# Tuning a minibinder against a phasin, swap by swap

The target is a phasin family protein from Sphingomonadaceae.

Target sequence: MTKKTETKATAENMTARAQELFGDVSGRAKAAFEKGSEYVSQATEFNKANIEALVESGKIAAKGMQEMGQAYASDTRKNFEDVTATMKDFAAVKSPTEFFQLQAETLRKTFDTAVSQTSKNTEMFVKLAGDAFQPISNRVSVAVENVKKAA

Starting minibinder: SLKELKEKLKKLLEKVDKGEIKSDEDIEKLLDDIVEVLKEITGDEYKDEFEEIKEEAFEIIKGAQPFIRSYLLRLLILQAMRQAIQFEAFAANN

In silico complex, binder last:
Amino acid sequence: MTKKTETKATAENMTARAQELFGDVSGRAKAAFEKGSEYVSQATEFNKANIEALVESGKIAAKGMQEMGQAYASDTRKNFEDVTATMKDFAAVKSPTEFFQLQAETLRKTFDTAVSQTSKNTEMFVKLAGDAFQPISNRVSVAVENVKKAA
Amino acid sequence: SLKELKEKLKKLLEKVDKGEIKSDEDIEKLLDDIVEVLKEITGDEYKDEFEEIKEEAFEIIKGAQPFIRSYLLRLLILQAMRQAIQFEAFAANN
């Protein structure tokens, strides 16, 4: 093997190694850029979805509070209409026995109405809290799943 | 304020208990105070209905025997107190 042939083979081997190393580094750089770009895109969509969930929760809460306020006002009007009807009944009482019987009936009716209205108001509040929290809960579930995938 | 409204209702109840509400003018003023409380806690949505209820209540009380009138006034005041307490709980949860 001549010295010239050995030098040529050594130079070609060094060139081949340089080309392999350049290709590997370039491939790793491209993969790293694509991976980083993918992470930024995923983080952007995650943040956008979280903001949208907060906005949705706020809209649900505002509408629910308006509905509860309207129900309260309607109940107040109804309760005072009922009170005037009761007042008319008491104004027509003819005897002490009738008065005490009406008083017992009125107490029972008033108690039943108060329980019913309180139950309705409690149910509305619980439903509102659940409905307003649901979009946030959905985002928490997504965040938990993302943590599991990274593990 | 809601505290002021509740104190106002408590004072009305004390006046009734002391027998200080006697004239038609006294009764009408008391009813006006109750309606003011109702408008404050419910807003304007039912203000006309509350005025109609006030007018009906006034006629019922004027037509009632004197010993019944204080009882009828107490029914109205206590109902208003109930609504104010419920409004306070509603506002506290917002």

All structures here are modelled, and every effect on binding comes from a calculation on the interface rather than an experiment.

## 1. What does A to E at position 64 do?

The variant comes out behind in the prediction. The binder's A64 sits in a loop and only grazes the target's A91. The longer glutamate rests against A91, and the binder's F67 picks up the target's F99. These added contacts don't explain the loss, though placing a charge beside a nonpolar residue may carry a cost.

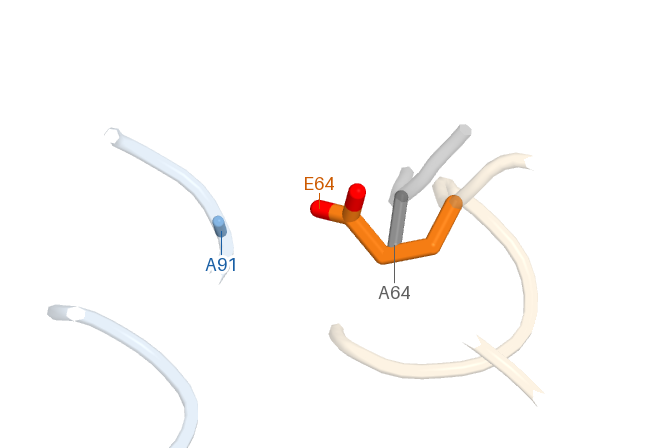
A to E at position 64 beside the target's A91, with the old side chain in gray, the new one in orange and target residues in blue. Only one of the repeated predictions is pictured each time, with dashes for its possible hydrogen bonds; the description keeps to bonds found in a majority of the models.

## 2. How does L to W at position 38 fare?

Predicted binding is much weaker. In the parent, L38 in helix 2 lies against the target's F80. With tryptophan there, the complex has no reliable modelled arrangement, so the new contacts can't be read. The large double ring may simply need more room than this spot offers.

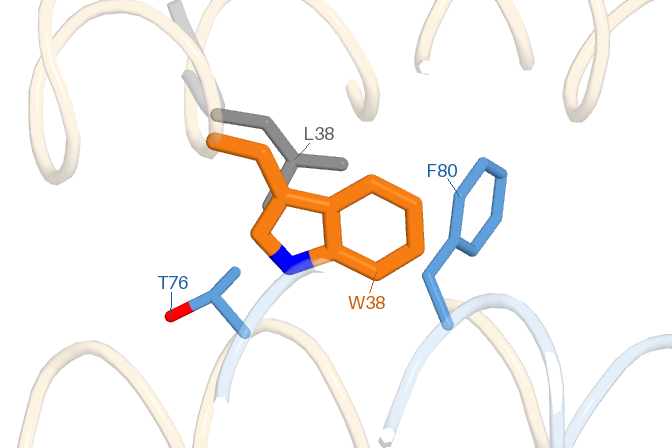
L to W at position 38, with the target's T76 and F80.

## 3. What happens with Y to E at position 46?

This swap weakens predicted binding. From the loop after helix 2, the binder's Y46 spreads across the target's A73, S74 and R77, whereas glutamate makes no lasting contact. An acid near an arginine looks attractive on paper, but the broad face of the ring appears more useful here.

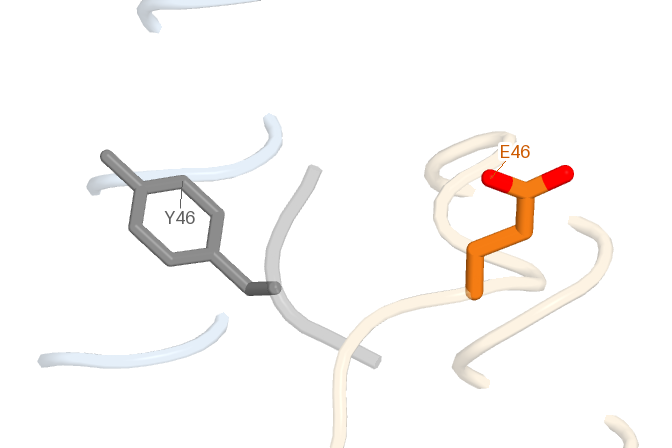
Y to E at position 46, with the old binder laid onto the new pose and no target residue near enough to draw.

## 4. Does I to G at position 85 change anything?

Yes, the variant comes out ahead in the prediction and becomes the parent. Position 85 lies in the binder's helix 4, and neither residue keeps in touch with the target, so direct contacts don't account for the gain. Glycine usually destabilizes a helix, but removing the side chain might let this one settle differently.

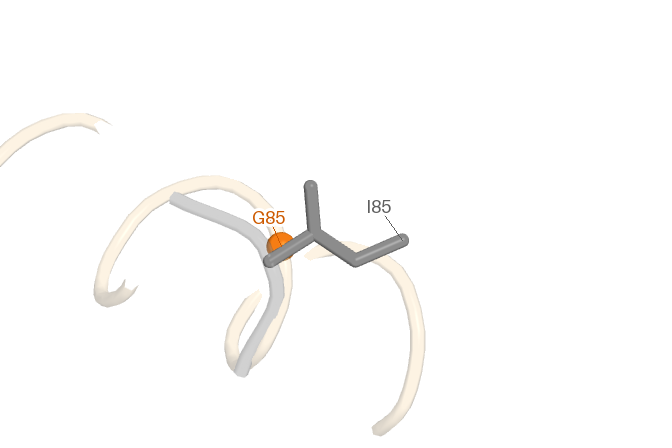
I to G at position 85, with no target residue near enough to draw.

## 5. What about N to H at position 93?

Predicted binding is about the same, and the parent keeps its asparagine. Near the end of helix 4, both side chains just brush the target's F125. Histidine can stack with an aromatic ring, but so glancing an encounter seems to give it little opportunity.

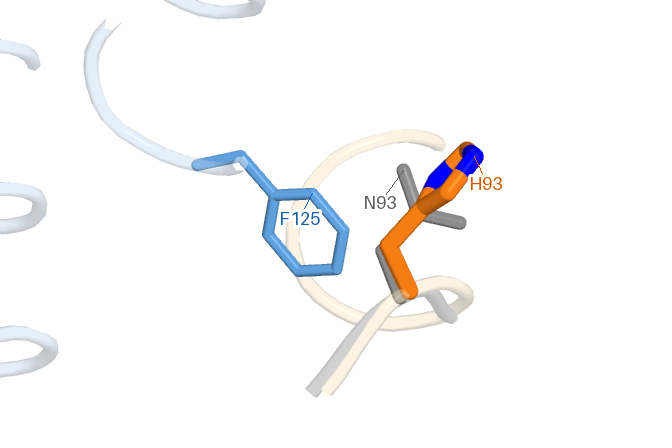
N to H at position 93, near the target's F125.

## 6. Where does Q to H at position 83 lead?

The variant falls far behind in the prediction. The binder's Q83, in helix 4, hydrogen bonds to the target's T76, N79 and the backbone of Y72, while leaning on T76 and F80. Histidine retains all of this and also presses against N79.

The losses appear elsewhere. The binder's T42 leaves the target's Y72, its E56 leaves T84, and its Y71 no longer hydrogen bonds to Q103. Perhaps the rigid ring can satisfy the local partners only by shifting the rest of the binder.

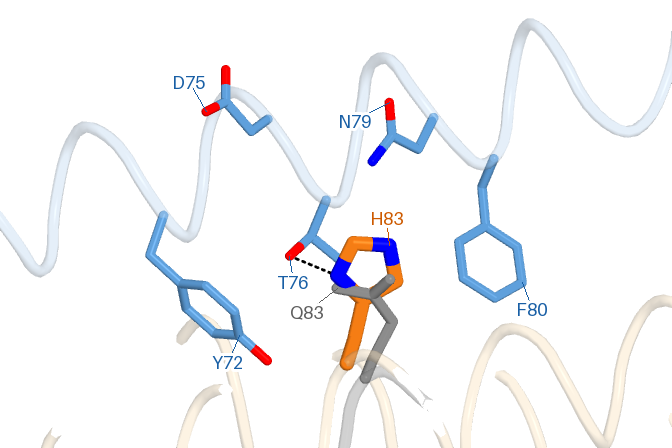
Q to H at position 83, among the target's Y72, D75, T76, N79 and F80.

## 7. How does R to Y at position 82 compare?

The prediction is essentially level, so the swap is not kept. In the parent, R82 on helix 4 only skims the target's T110. Tyrosine sits against A114, and the binder's I34 gains a contact with the target's F80. Trading a charge for a ring to so little effect suggests that this position isn't decisive.

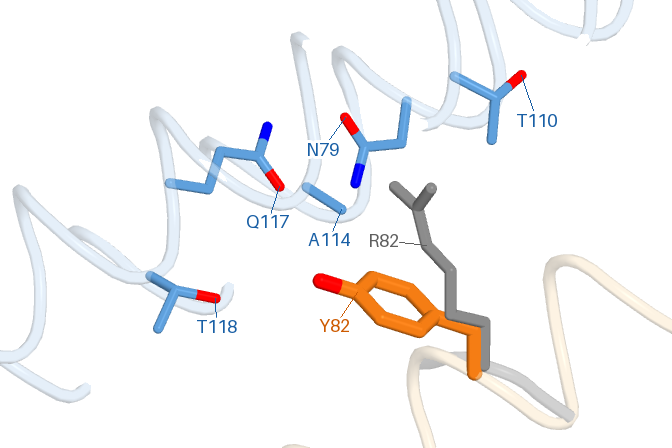
R to Y at position 82, with the target's N79, T110, A114, Q117 and T118.

## 8. What comes of L to Y at position 76?

Predicted binding hardly moves, and leucine stays. The binder's L76, in helix 4, nestles against a hydrophobic patch formed by the target's F80, V83 and M87, and tyrosine covers the same patch. The binder's I34 reaches F80 while its I60 loses the target's T84. There seems to be room for a ring, but no net reward.

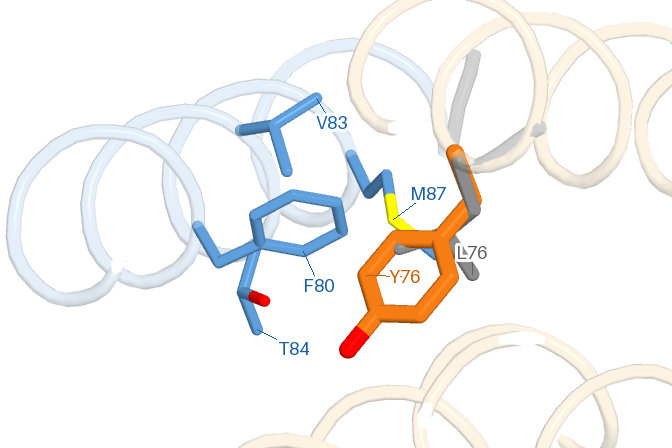
L to Y at position 76, with the target's F80, V83, T84 and M87.

## 9. What is the effect of L to V at position 38?

The variant draws roughly even in the prediction and is not carried forward. Valine touches the target's F80 as leucine does, and the binder's F50 now meets that ring too. Set beside the tryptophan result, this suggests that position 38 copes with a little shrinkage much better than with a lot of extra bulk.

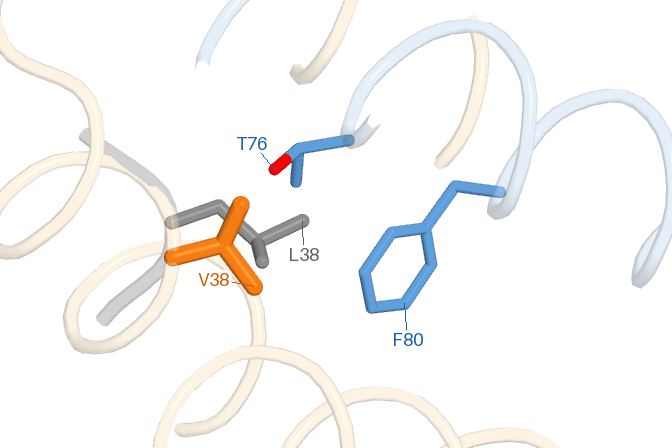
L to V at position 38, with the target's T76 and F80.

## 10. Does F to Q at position 87 matter?

Not much: predicted binding stays close to the parent's, and phenylalanine remains. The binder's F87, in helix 4, rests on the target's Y72. Glutamine does likewise, although the binder's E56 loses touch with the target's T84. Covering this part of Y72 apparently doesn't require an aromatic partner.

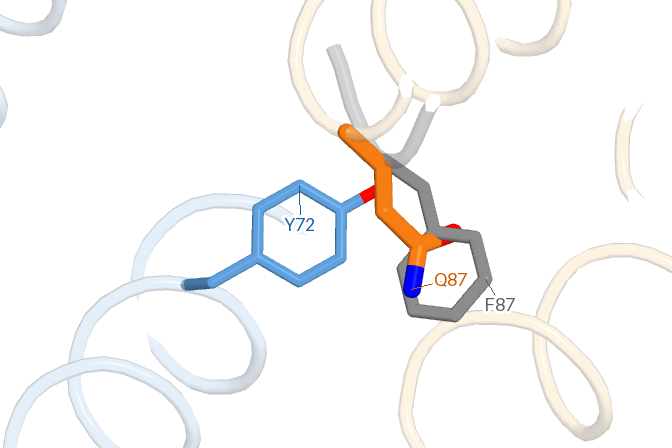
F to Q at position 87, beside the target's Y72.

## 11. What does L to W at position 38 do in the G85 parent?

Once again, the variant ends up far behind in the prediction. The parent's L38 touches the target's F80, while the tryptophan version yields no trustworthy placement of the binder. The same result in both backgrounds supports the idea that the ring is too large for the site.

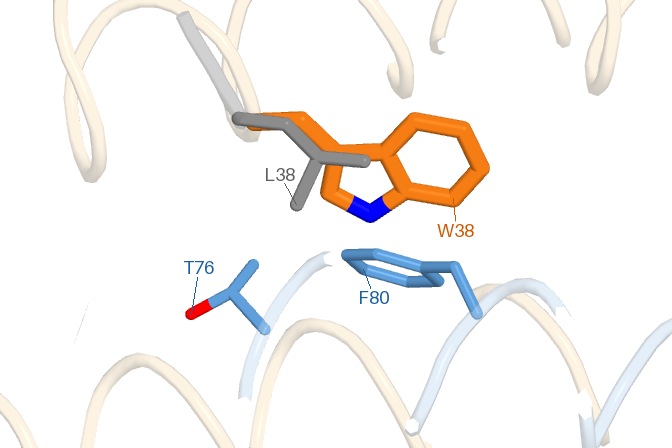
L to W at position 38 in the G85 parent, with the target's T76 and F80.

## 12. How does Q to L at position 83 turn out?

Predicted binding is far weaker, and the modelled complex is too uncertain to interpret. Leucine is close to glutamine in size, but its side chain can't make the hydrogen bonds that the binder's Q83 offers around the target's T76 and N79. Since histidine also does poorly, the site probably wants both the polarity and the flexible shape of glutamine.

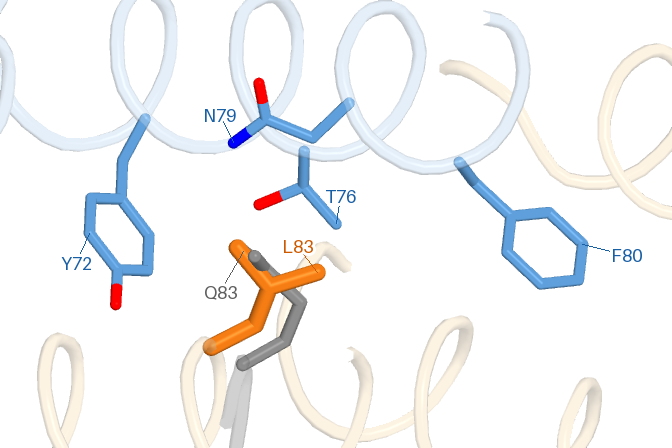
Q to L at position 83, with the target's Y72, T76, N79 and F80.

## 13. What follows from I to S at position 41?

The parent stays ahead, as predicted binding weakens. The binder's I41, in helix 2, fits against the target's Y72, which the short, polar serine scarcely reaches. Lost hydrophobic cover on the ring is the likely cost, and it suggests that the binder's contacts with Y72 are not all as forgiving as the one at position 87.

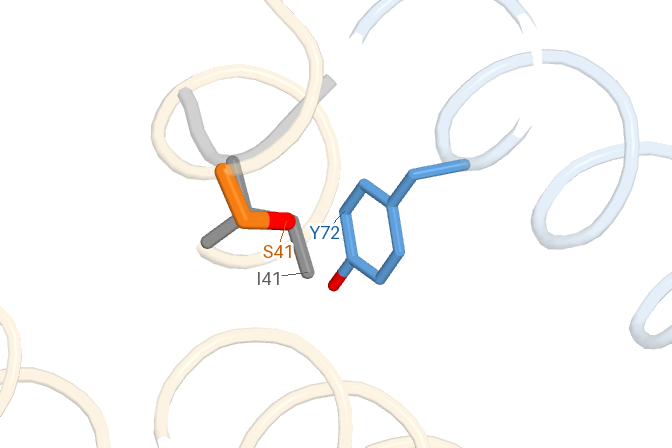
I to S at position 41, beside the target's Y72.

## 14. And F to M at position 90?

Predicted binding is stronger, and this variant takes over as the parent, with G85 retained. Late in helix 4, the binder's F90 touches the target's M68. Methionine holds on to M68 and extends to Y72, while the binder's R82 settles against the target's T110. A flexible nonpolar chain plausibly follows this surface better than a stiff ring.

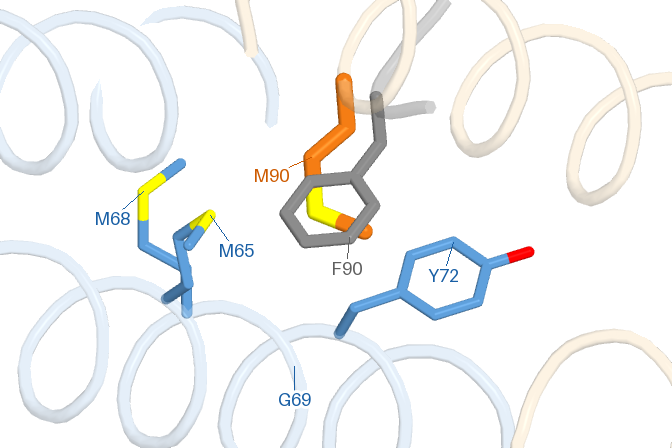
F to M at position 90, with the target's M65, M68, G69 and Y72.

## 15. What does I to K at position 53 bring?

The variant comes out far behind in the prediction. The binder's I53, in helix 3, lies against the target's F80 and E81. Lysine touches both, but no salt bridge with E81 appears.

The binder's F50 trades the target's T76 for F80, its T42 loses Y72, and its I60 loses T84. A charge beside the F80 ring, in place of a compact hydrophobic group, may unsettle the packing across helices 2 and 3.

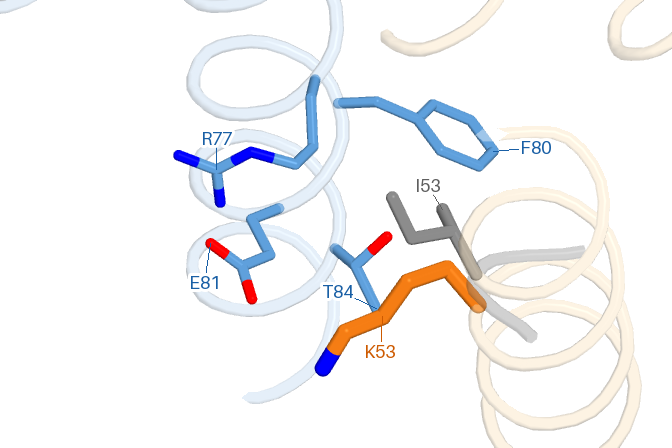
I to K at position 53, with the target's R77, F80, E81 and T84.

## 16. How does E to K at position 45 play out?

Predicted binding is weaker, so the parent stands. The binder's E45, in the loop after helix 2, lightly touches the target's Q70 and A73. Lysine makes firmer contact with A73, which doesn't explain the decline. One possibility is that the reversed charge is unwelcome in a loop so near the target's R77.

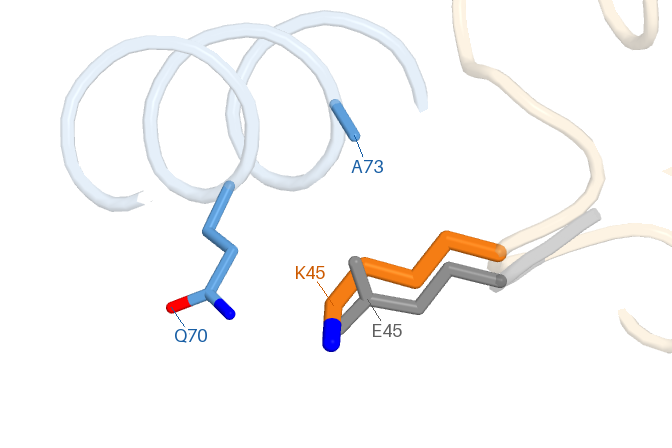
E to K at position 45, with the target's Q70 and A73.

## What does this target want from a binder?

The best design carries two swaps, I to G at position 85 and F to M at position 90. It comes out ahead of the starting design in the prediction, with a confidently modelled interface.

Final minibinder: SLKELKEKLKKLLEKVDKGEIKSDEDIEKLLDDIVEVLKEITGDEYKDEFEEIKEEAFEIIKGAQPFIRSYLLRLLILQAMRQAGQFEAMAANN

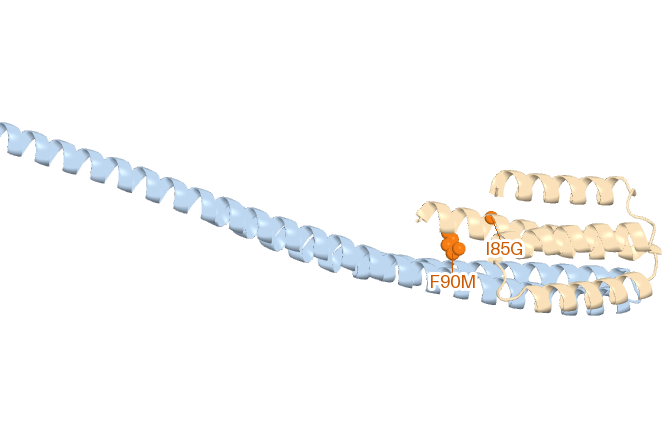
The final complex, with the target in pale blue, the binder in pale orange and the changed positions 85 and 90 as orange spheres.

The predictions favor nonpolar cover along the target's helical surface, especially at Y72 and F80. On the binder, that means a modest aliphatic side chain at 38, isoleucine at 41 and 53, tyrosine at 46 and flexible methionine at 90. Amid that packing, they favor glutamine at 83, hydrogen bonded to the target's Y72, T76 and N79. Glycine at 85 also helps, for reasons the contacts leave open.

Further along, the binder's I60, I61, L72 and L76 gather around the target's M87, its E56 forms a salt bridge with K88, and its Y71 hydrogen bonds to Q103. Of these, only 76 is varied, and like 82, 87 and 93 it accepts the alternative tried with little predicted change.

The predictions argue against tryptophan at 38, serine at 41, histidine or leucine at 83, glutamate at 46 or 64, and lysine at 45 or 53. A swap can keep or add contacts and still weaken predicted binding, so each is best judged across the whole interface.